Shaping a nanobody against S-adenosylmethionine decarboxylase proenzyme

The only tryptophan in the target, a bacterial S-adenosylmethionine decarboxylase proenzyme, lies on a strand just before a short helix bearing a glutamate and a phenylalanine. Together with a nearby loop, these formed the site for a nanobody binder. All structures and binding effects described here were model predictions, and experiments might show otherwise.

Target sequence: MRNMLKEPVNGVLLKDAPFKEEESVSAVHLIVDFIAPKNFIDDPDEIEKILFEAAKAANNTPLKTAIYKFPVQGVTGVILLAESHISIHTWPEFDYVSIDIFTCGKKTKPRNALEYLKDKFSPREVKVREIKRGSA

Starting nanobody: EVQLVESGGGLVQPGGSLRLSCAASGRISKSYLLGWFRQAPGQEREFVALIATTGDAADYSDSAKGRFTISRDNAKNTVYLQMNSLKPEDTGVYFCAAVLRRSLVAEYWGQGTQVTVSS

Predicted complex (target, then binder):
Amino acid sequence: MRNMLKEPVNGVLLKDAPFKEEESVSAVHLIVDFIAPKNFIDDPDEIEKILFEAAKAANNTPLKTAIYKFPVQGVTGVILLAESHISIHTWPEFDYVSIDIFTCGKKTKPRNALEYLKDKFSPREVKVREIKRGSA
Amino acid sequence: EVQLVESGGGLVQPGGSLRLSCAASGRISKSYLLGWFRQAPGQEREFVALIATTGDAADYSDSAKGRFTISRDNAKNTVYLQMNSLKPEDTGVYFCAAVLRRSLVAEYWGQGTQVTVSS
């Protein structure tokens, strides 16, 4: 098979496309706490936009969102990705936001999503636990 | 254990005002919302207003918006409902409630106070 570099798919050049590189599932799960955000975002429409932008920063492919606004205050939101998910849960009553960044594959950049979210919320303290997951 | 005791109900003419009070005994954590539901004869209880136990965040039903104001006095552990421009359809028993915001369950209820709006 010849090199497929000049076969466009929506204007995209593909290198090494005919080879399989994955032998197992390899994923990273960032478990994140934001304490005392200086910019506490609690609007469901803004949270949805932030989830899309975090996914883009992580080089992910968004599939669907689910957003729910609790009575009075608090939002729970998740974006489903081809690469798993990102979730945000706001707790205004505790001045706290919990975040999951769970992505798989060699091209995902979960730490870029974390940095985007830190910029948006400007938390006073960030706690991060990284867990590697996979079939191997 | 939390006990909620309502007061301030009564008979008032249309267009009038009433201020309901709900005194809470015991500790109410930040996980609760406090507020008011009402029940007209033959009807189910309906949401009126809810307030966070910290800060000023509050929600109102469509029928209450613009006429009623919920507030809190932390020193007295008391929640108030200021009801203005009262209408006959506001008649009912008003219950204070403590609602777990994450489960949406009203865990504690007062015994209710009657509000009657009639000429």

Residues were numbered sequentially along each chain, without an antibody numbering scheme. Initially, the binder's CDR1 loop laid Lys30 against target Glu93 and Phe94, and Leu33 against target Pro71 and Val72. Asp59 in CDR2 hydrogen-bonded to the target's Val72 backbone, while Arg101 in CDR3 formed a salt bridge with target Glu93. Every mutation was in the binder, and each variant was built on and compared with the best design so far, the baseline.

Versus the baseline, the first variant, with tyrosine in place of Lys30 and proline in place of Leu33, was predicted to bind more weakly. It could not be placed reliably on the target. Losing a positive charge near target Glu93, or a backbone hydrogen-bond donor to proline, may have contributed.

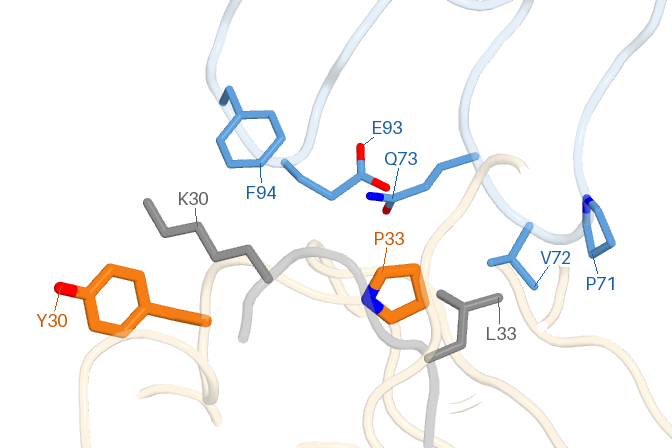
Tyr30 and Pro33 near target Pro71, Val72, Glu93 and Phe94, with old side chains gray, new ones orange and target residues blue. In every panel, a dashed line is a polar contact in that particular model; a bond that most other predictions lack is treated as absent in the text.

For alanine in place of both Ser31 and Leu33, valine in place of Ile51 and serine in place of Ala58, the expected binding was weaker than the baseline's. No dependable binding mode emerged. Only Leu33 had made substantial contact, but the four effects could not be separated.

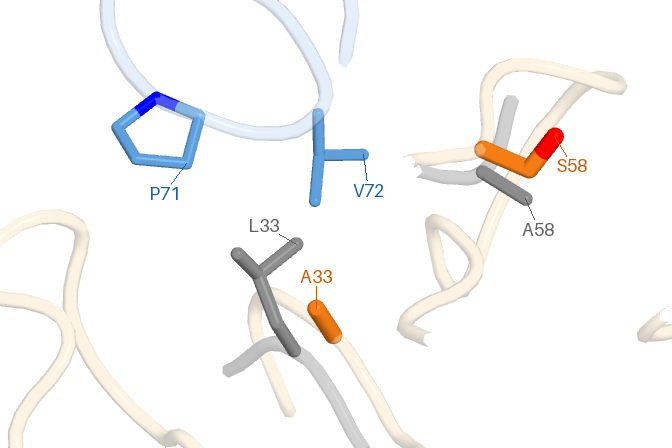
Ala33 and Ser58 near target Pro71 and Val72.

With arginine in place of Ser31, glycine in place of Ala52, serine in place of Arg101 and histidine in place of Arg102, predicted binding rose. Ser101 gave up the salt bridge but hydrogen-bonded to target Glu93 through both backbone and side chain. His102 kept the arginine's contacts with target Phe70, Trp91 and the Thr90 backbone, and added His89. Arg31 lay against target Phe94, and binder Thr53 gained a backbone hydrogen bond to target Gln73, although Lys30 lost its contacts. Smaller residues at 52 and 101 perhaps allowed a closer fit. All four mutations entered the baseline.

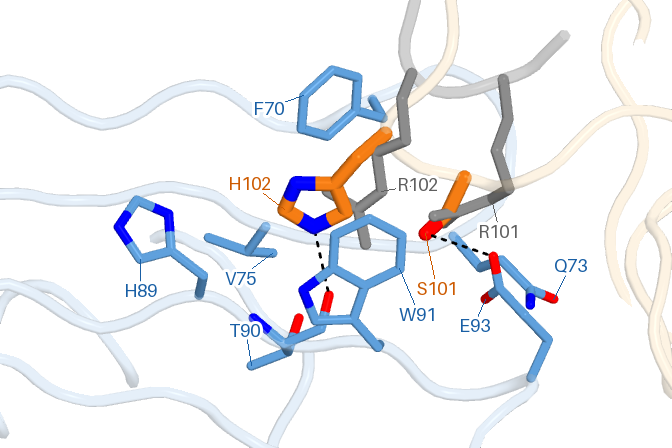
Ser101 and His102 near target Phe70, Gln73, His89, Trp91 and Glu93.

Given arginine in place of Leu50, lysine in place of Gly52, valine in place of Leu100 and aspartate in place of Ser101, the binder was expected to fall far behind the baseline. Its position became uncertain. The leucines had contacted target Val72 and Phe94, respectively, and Asp101 would plausibly have repelled target Glu93.

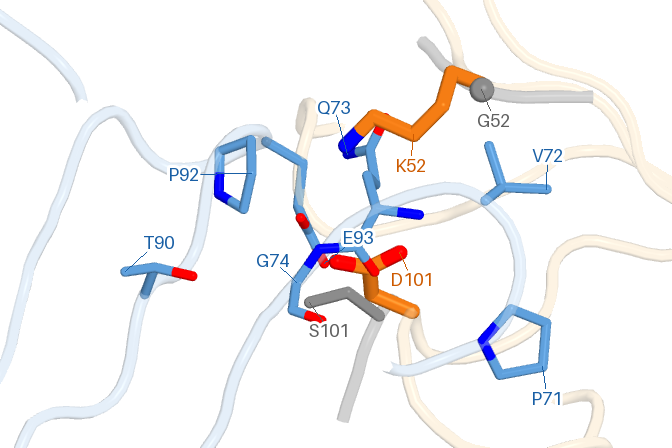
Asp101 and Lys52, laid onto the earlier design's pose, near target Val72, Gln73 and Glu93.

The next variant, with serine in place of both Arg31 and Gly52, and arginine in place of both Thr53 and His102, was computed to be a much weaker binder. No credible complex was obtained. Ser31 and Arg102 had both been accommodated in the starting design, so the cause may have been the CDR2 mutations or the combination.

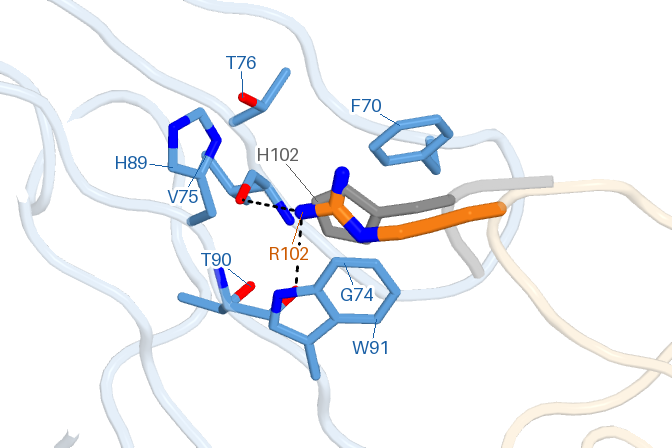
Arg102 near target Phe70, His89, Thr90 and Trp91.

For asparagine in place of both Arg31 and Ser101, expected binding was far below the baseline's. The model found no convincing placement. Although polar, asparagine may have been too short to reach target Phe94 from position 31, or wrongly shaped to reproduce the serine's bonds to Glu93.

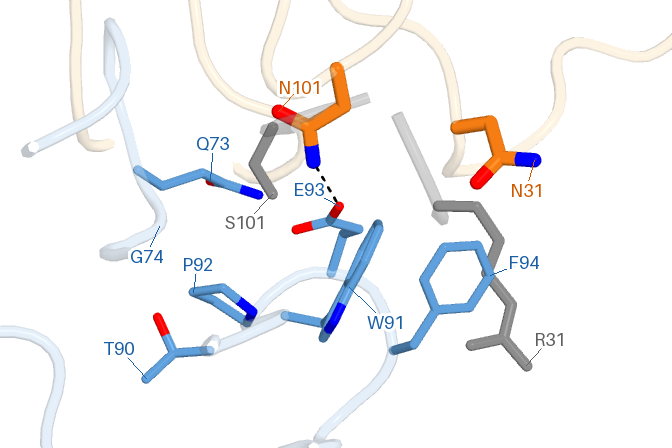
Asn101 and Asn31 near target Gln73, Glu93 and Phe94.

With alanine in place of Leu33, arginine in place of Ser101, glycine in place of His102 and tyrosine in place of Leu104, predicted binding fell sharply. The binding mode was again unresolved. Glycine removed the ring that had rested against target Phe70, His89 and Trp91, a likely cost.

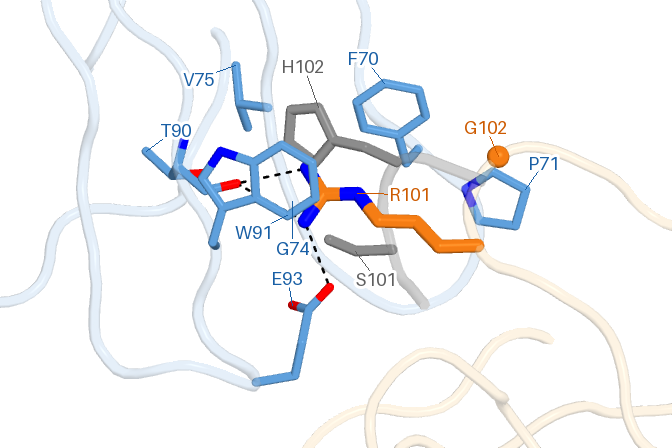
Arg101 and Gly102 near target Phe70, Trp91 and Glu93.

Carrying alanine in place of Leu33 and threonine in place of Ala58, the binder was expected to outbind the baseline. Ala33 lost target Val72 but kept Gln73, while position 58 still only grazed Val72. Binder Arg31 moved from target Phe94 to the acidic Glu93 and Asp95 and gained a backbone hydrogen bond to Gln73, although Thr53 lost some contacts. The smaller residue at 33 may have let CDR1 resettle, a benefit not seen when other mutations accompanied it. Both changes were retained.

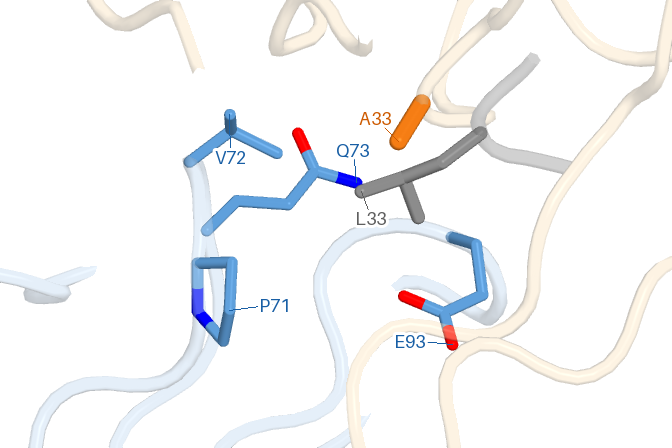
Ala33 near target Pro71, Val72, Gln73 and Glu93.

Against this baseline, a variant with phenylalanine in place of both Thr58 and Ser101 was predicted to be far weaker. Phe58 made little contact. Phe101 touched target Val72, Gln73 and Glu93 but lost both hydrogen bonds to Glu93. The binder shifted and Arg31 returned to target Phe94, suggesting that the ring did not fit the serine's space.

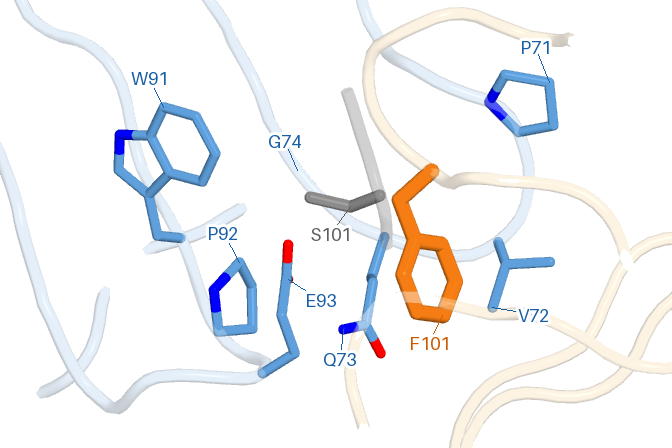
Phe101 near target Val72, Gln73 and Glu93.

For glycine in place of Arg31 and glutamate in place of Leu50, expected binding was much weaker than the baseline's. Gly31 kept the backbone bond to target Gln73 but lost the arginine's packing on Pro92, Glu93 and Asp95 and its salt bridge to Asp95. Glu50 still touched target Val72, a nonpolar and presumably poor partner for a charge.

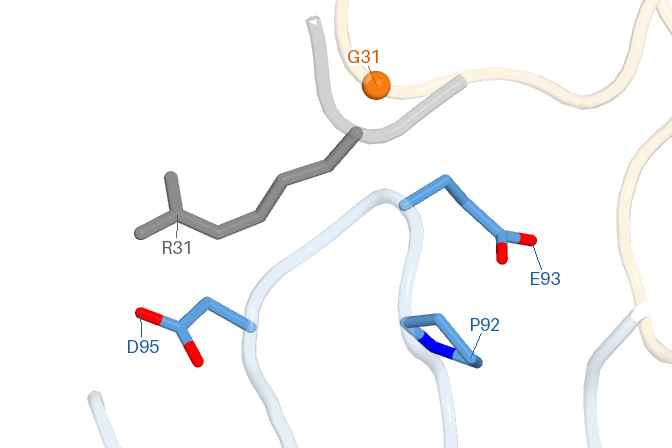
Gly31 near target Pro92, Glu93 and Asp95.

With isoleucine in place of both Tyr32 and Leu50, modelled binding fell. The two positions still contacted target Glu93 and Val72, respectively. Binder Thr53 and Ser101 stopped packing on target Gln73, but contacts were gained elsewhere, leaving no clear explanation.

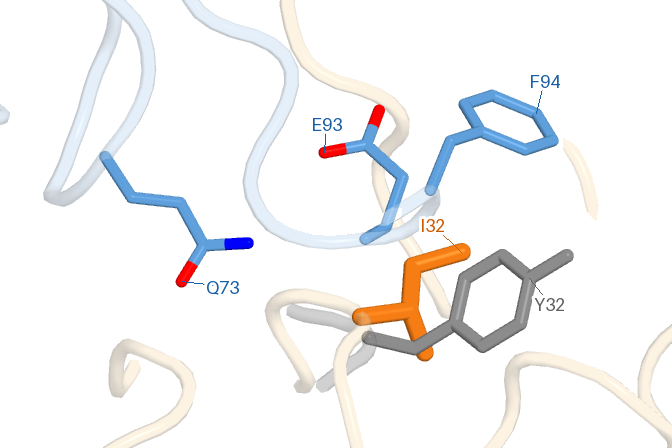
Ile32 near target Gln73, Glu93 and Phe94.

Given tryptophan in place of Tyr32 and arginine in place of Thr53, the binder was expected to surpass the baseline. Trp32 extended the tyrosine's contact with target Glu93 to Phe94. Arg53 preserved the backbone bond and packing at target Gln73 and also reached Pro92. Both larger side chains apparently covered more of the helix without sacrificing contacts, and the pair was carried forward.

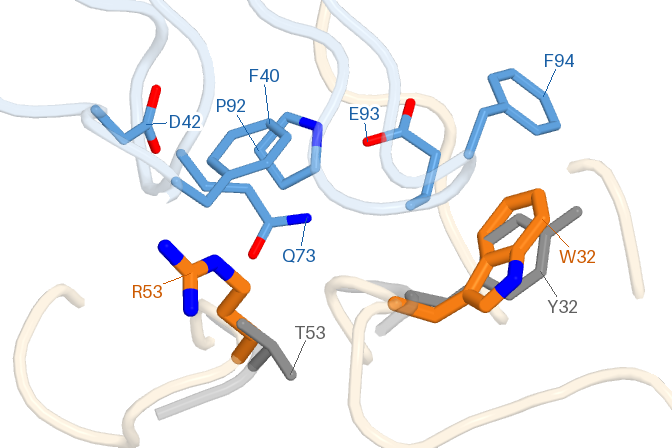
Arg53 and Trp32 near target Gln73, Pro92, Glu93 and Phe94.

Versus the new baseline, a variant with phenylalanine in place of Ile51 and valine in place of Gly52 was predicted to bind far more weakly. It had no trustworthy placement. Both original residues had merely brushed the target, but a branched side chain at 52 may have crowded target Val72 and Gln73.

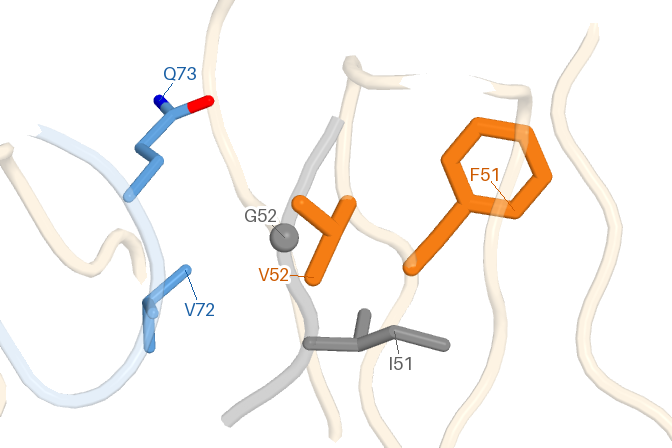
Val52 and Phe51 near target Val72 and Gln73.

For leucine in place of both Arg31 and Ala33, methionine in place of Leu100 and tyrosine in place of Leu104, expected binding was far below the baseline's. Leu33 regained target Val72, Met100 added Trp91 and Glu93, and Tyr104 stayed on Pro71. Leu31 lost target Asp95, which instead formed a salt bridge with binder Arg53. These gains seemingly could not offset the loss of Trp32's contact with target Phe94 and Leu50's with Val72.

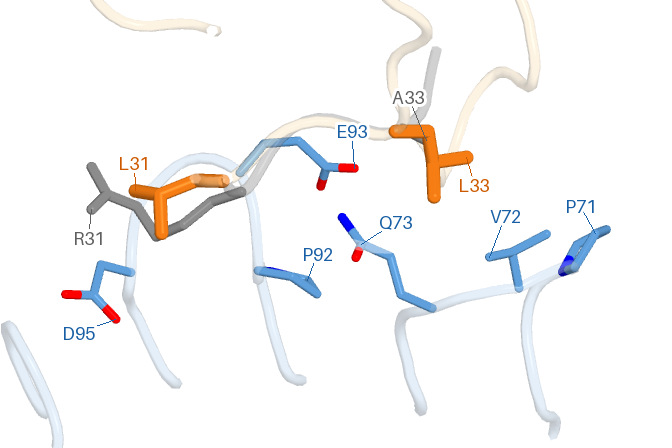
Leu31 and Leu33 near target Val72, Gln73, Glu93 and Asp95.

With valine in place of Trp32, phenylalanine in place of Gly52, methionine in place of Ser101 and isoleucine in place of Leu104, predicted binding dropped steeply. No reliable complex was found. The variant removed both the ring against target Phe94 and the hydroxyl beside Glu93, and added bulk at 52; any of these could have mattered.

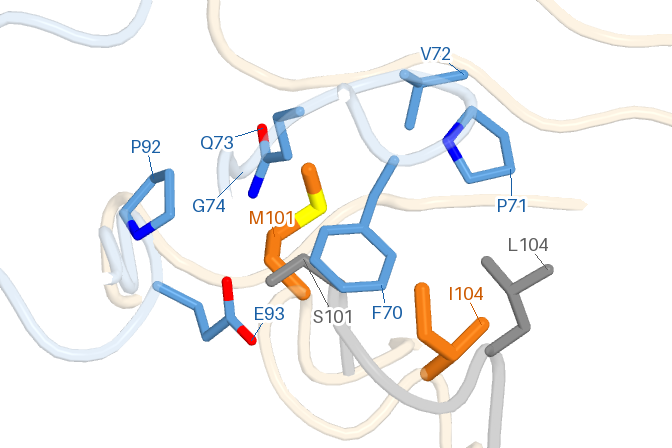
Met101 and Ile104, laid onto the earlier design's pose, near target Pro71, Gln73 and Glu93.

Carrying arginine in place of Ala33 and glutamine in place of Gly52, the binder was expected to underperform the baseline by a wide margin. Its orientation was undetermined. Two long side chains had replaced small residues beside target Gln73, where there was probably too little room.

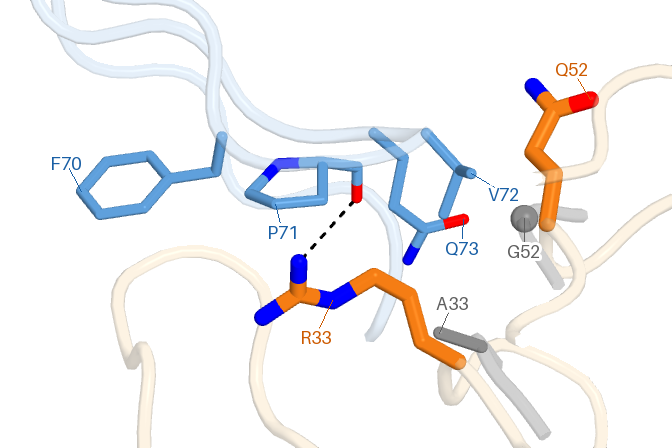
Arg33 and Gln52 near target Val72 and Gln73.

A variant with phenylalanine in place of Leu50 and isoleucine in place of Leu104 was computed to be weaker than the baseline. The positions kept their respective partners, target Val72 and Pro71, so the contacts did not explain the decline.

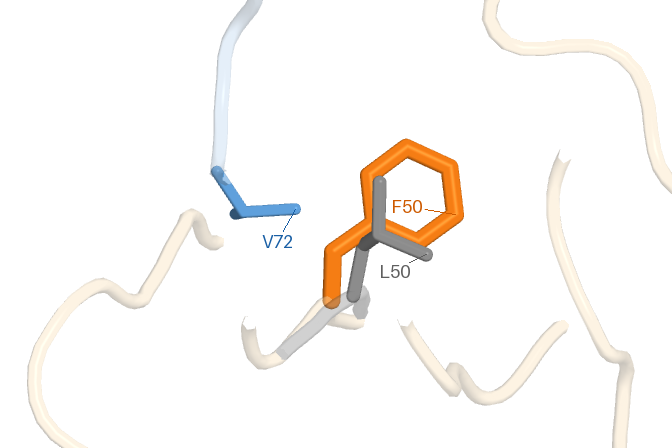
Phe50 near target Val72.

For threonine in place of both Arg31 and Asp59, arginine in place of Ala57 and phenylalanine in place of Leu104, expected binding was much weaker than the baseline's. Thr31 gained a hydrogen bond to the target's Glu93 backbone but lost Asp95, and Thr59 settled against Val72. Arg57 came close to target Lys69, probably causing repulsion. Phe104 scarcely reached target Pro71, and binder Ala33 lost Gln73.

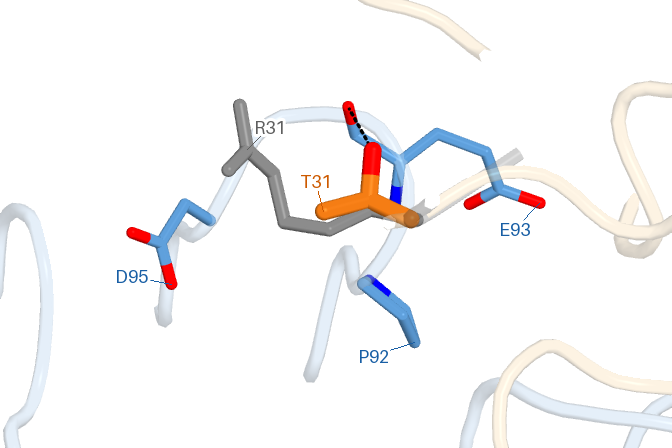
Thr31 near target Pro92, Glu93 and Asp95.

The best design overall was the baseline established by Trp32 and Arg53, which also carried Arg31, Ala33, Gly52, Thr58, Ser101 and His102. It was predicted to bind far better than the starting nanobody, with moderate confidence in its interface.

Final nanobody: EVQLVESGGGLVQPGGSLRLSCAASGRISKRWALGWFRQAPGQEREFVALIGRTGDATDYSDSAKGRFTISRDNAKNTVYLQMNSLKPEDTGVYFCAAVLSHSLVAEYWGQGTQVTVSS

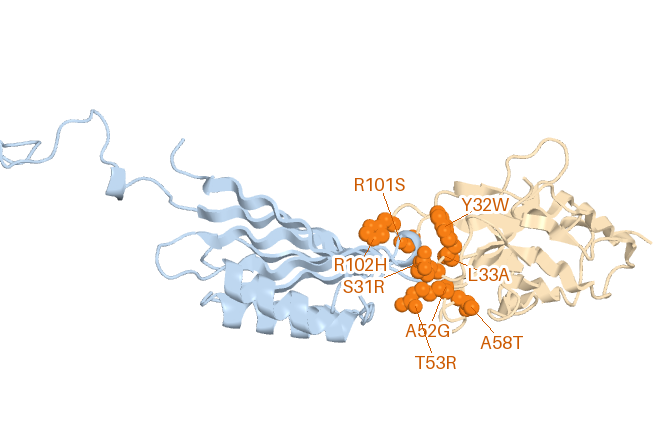
The final complex, with the target pale blue, the binder pale orange and side chains that differ from the start as orange spheres.

Because mutations were always combined, the preferences of single positions remained inferences. The predictions favored a binder that held target Gln73 through backbone hydrogen bonds from positions 31 and 53, with small residues nearby at 33 and 52. Along the target helix, they favored arginine at 31 against Glu93 and Asp95, a large aromatic at 32 and leucine at 100 against Phe94, arginine at 53 reaching Pro92, and serine at 101 bonded to Glu93. Histidine at 102 suited target Phe70 and Trp91, while leucines at 50 and 104 suited Val72 and Pro71. The predictions argued against anything larger than alanine at 52, a bulky or acidic replacement for Ser101, a charge at 50, loss of the side chain at 31 or 102, and a positive charge at 57 beside target Lys69.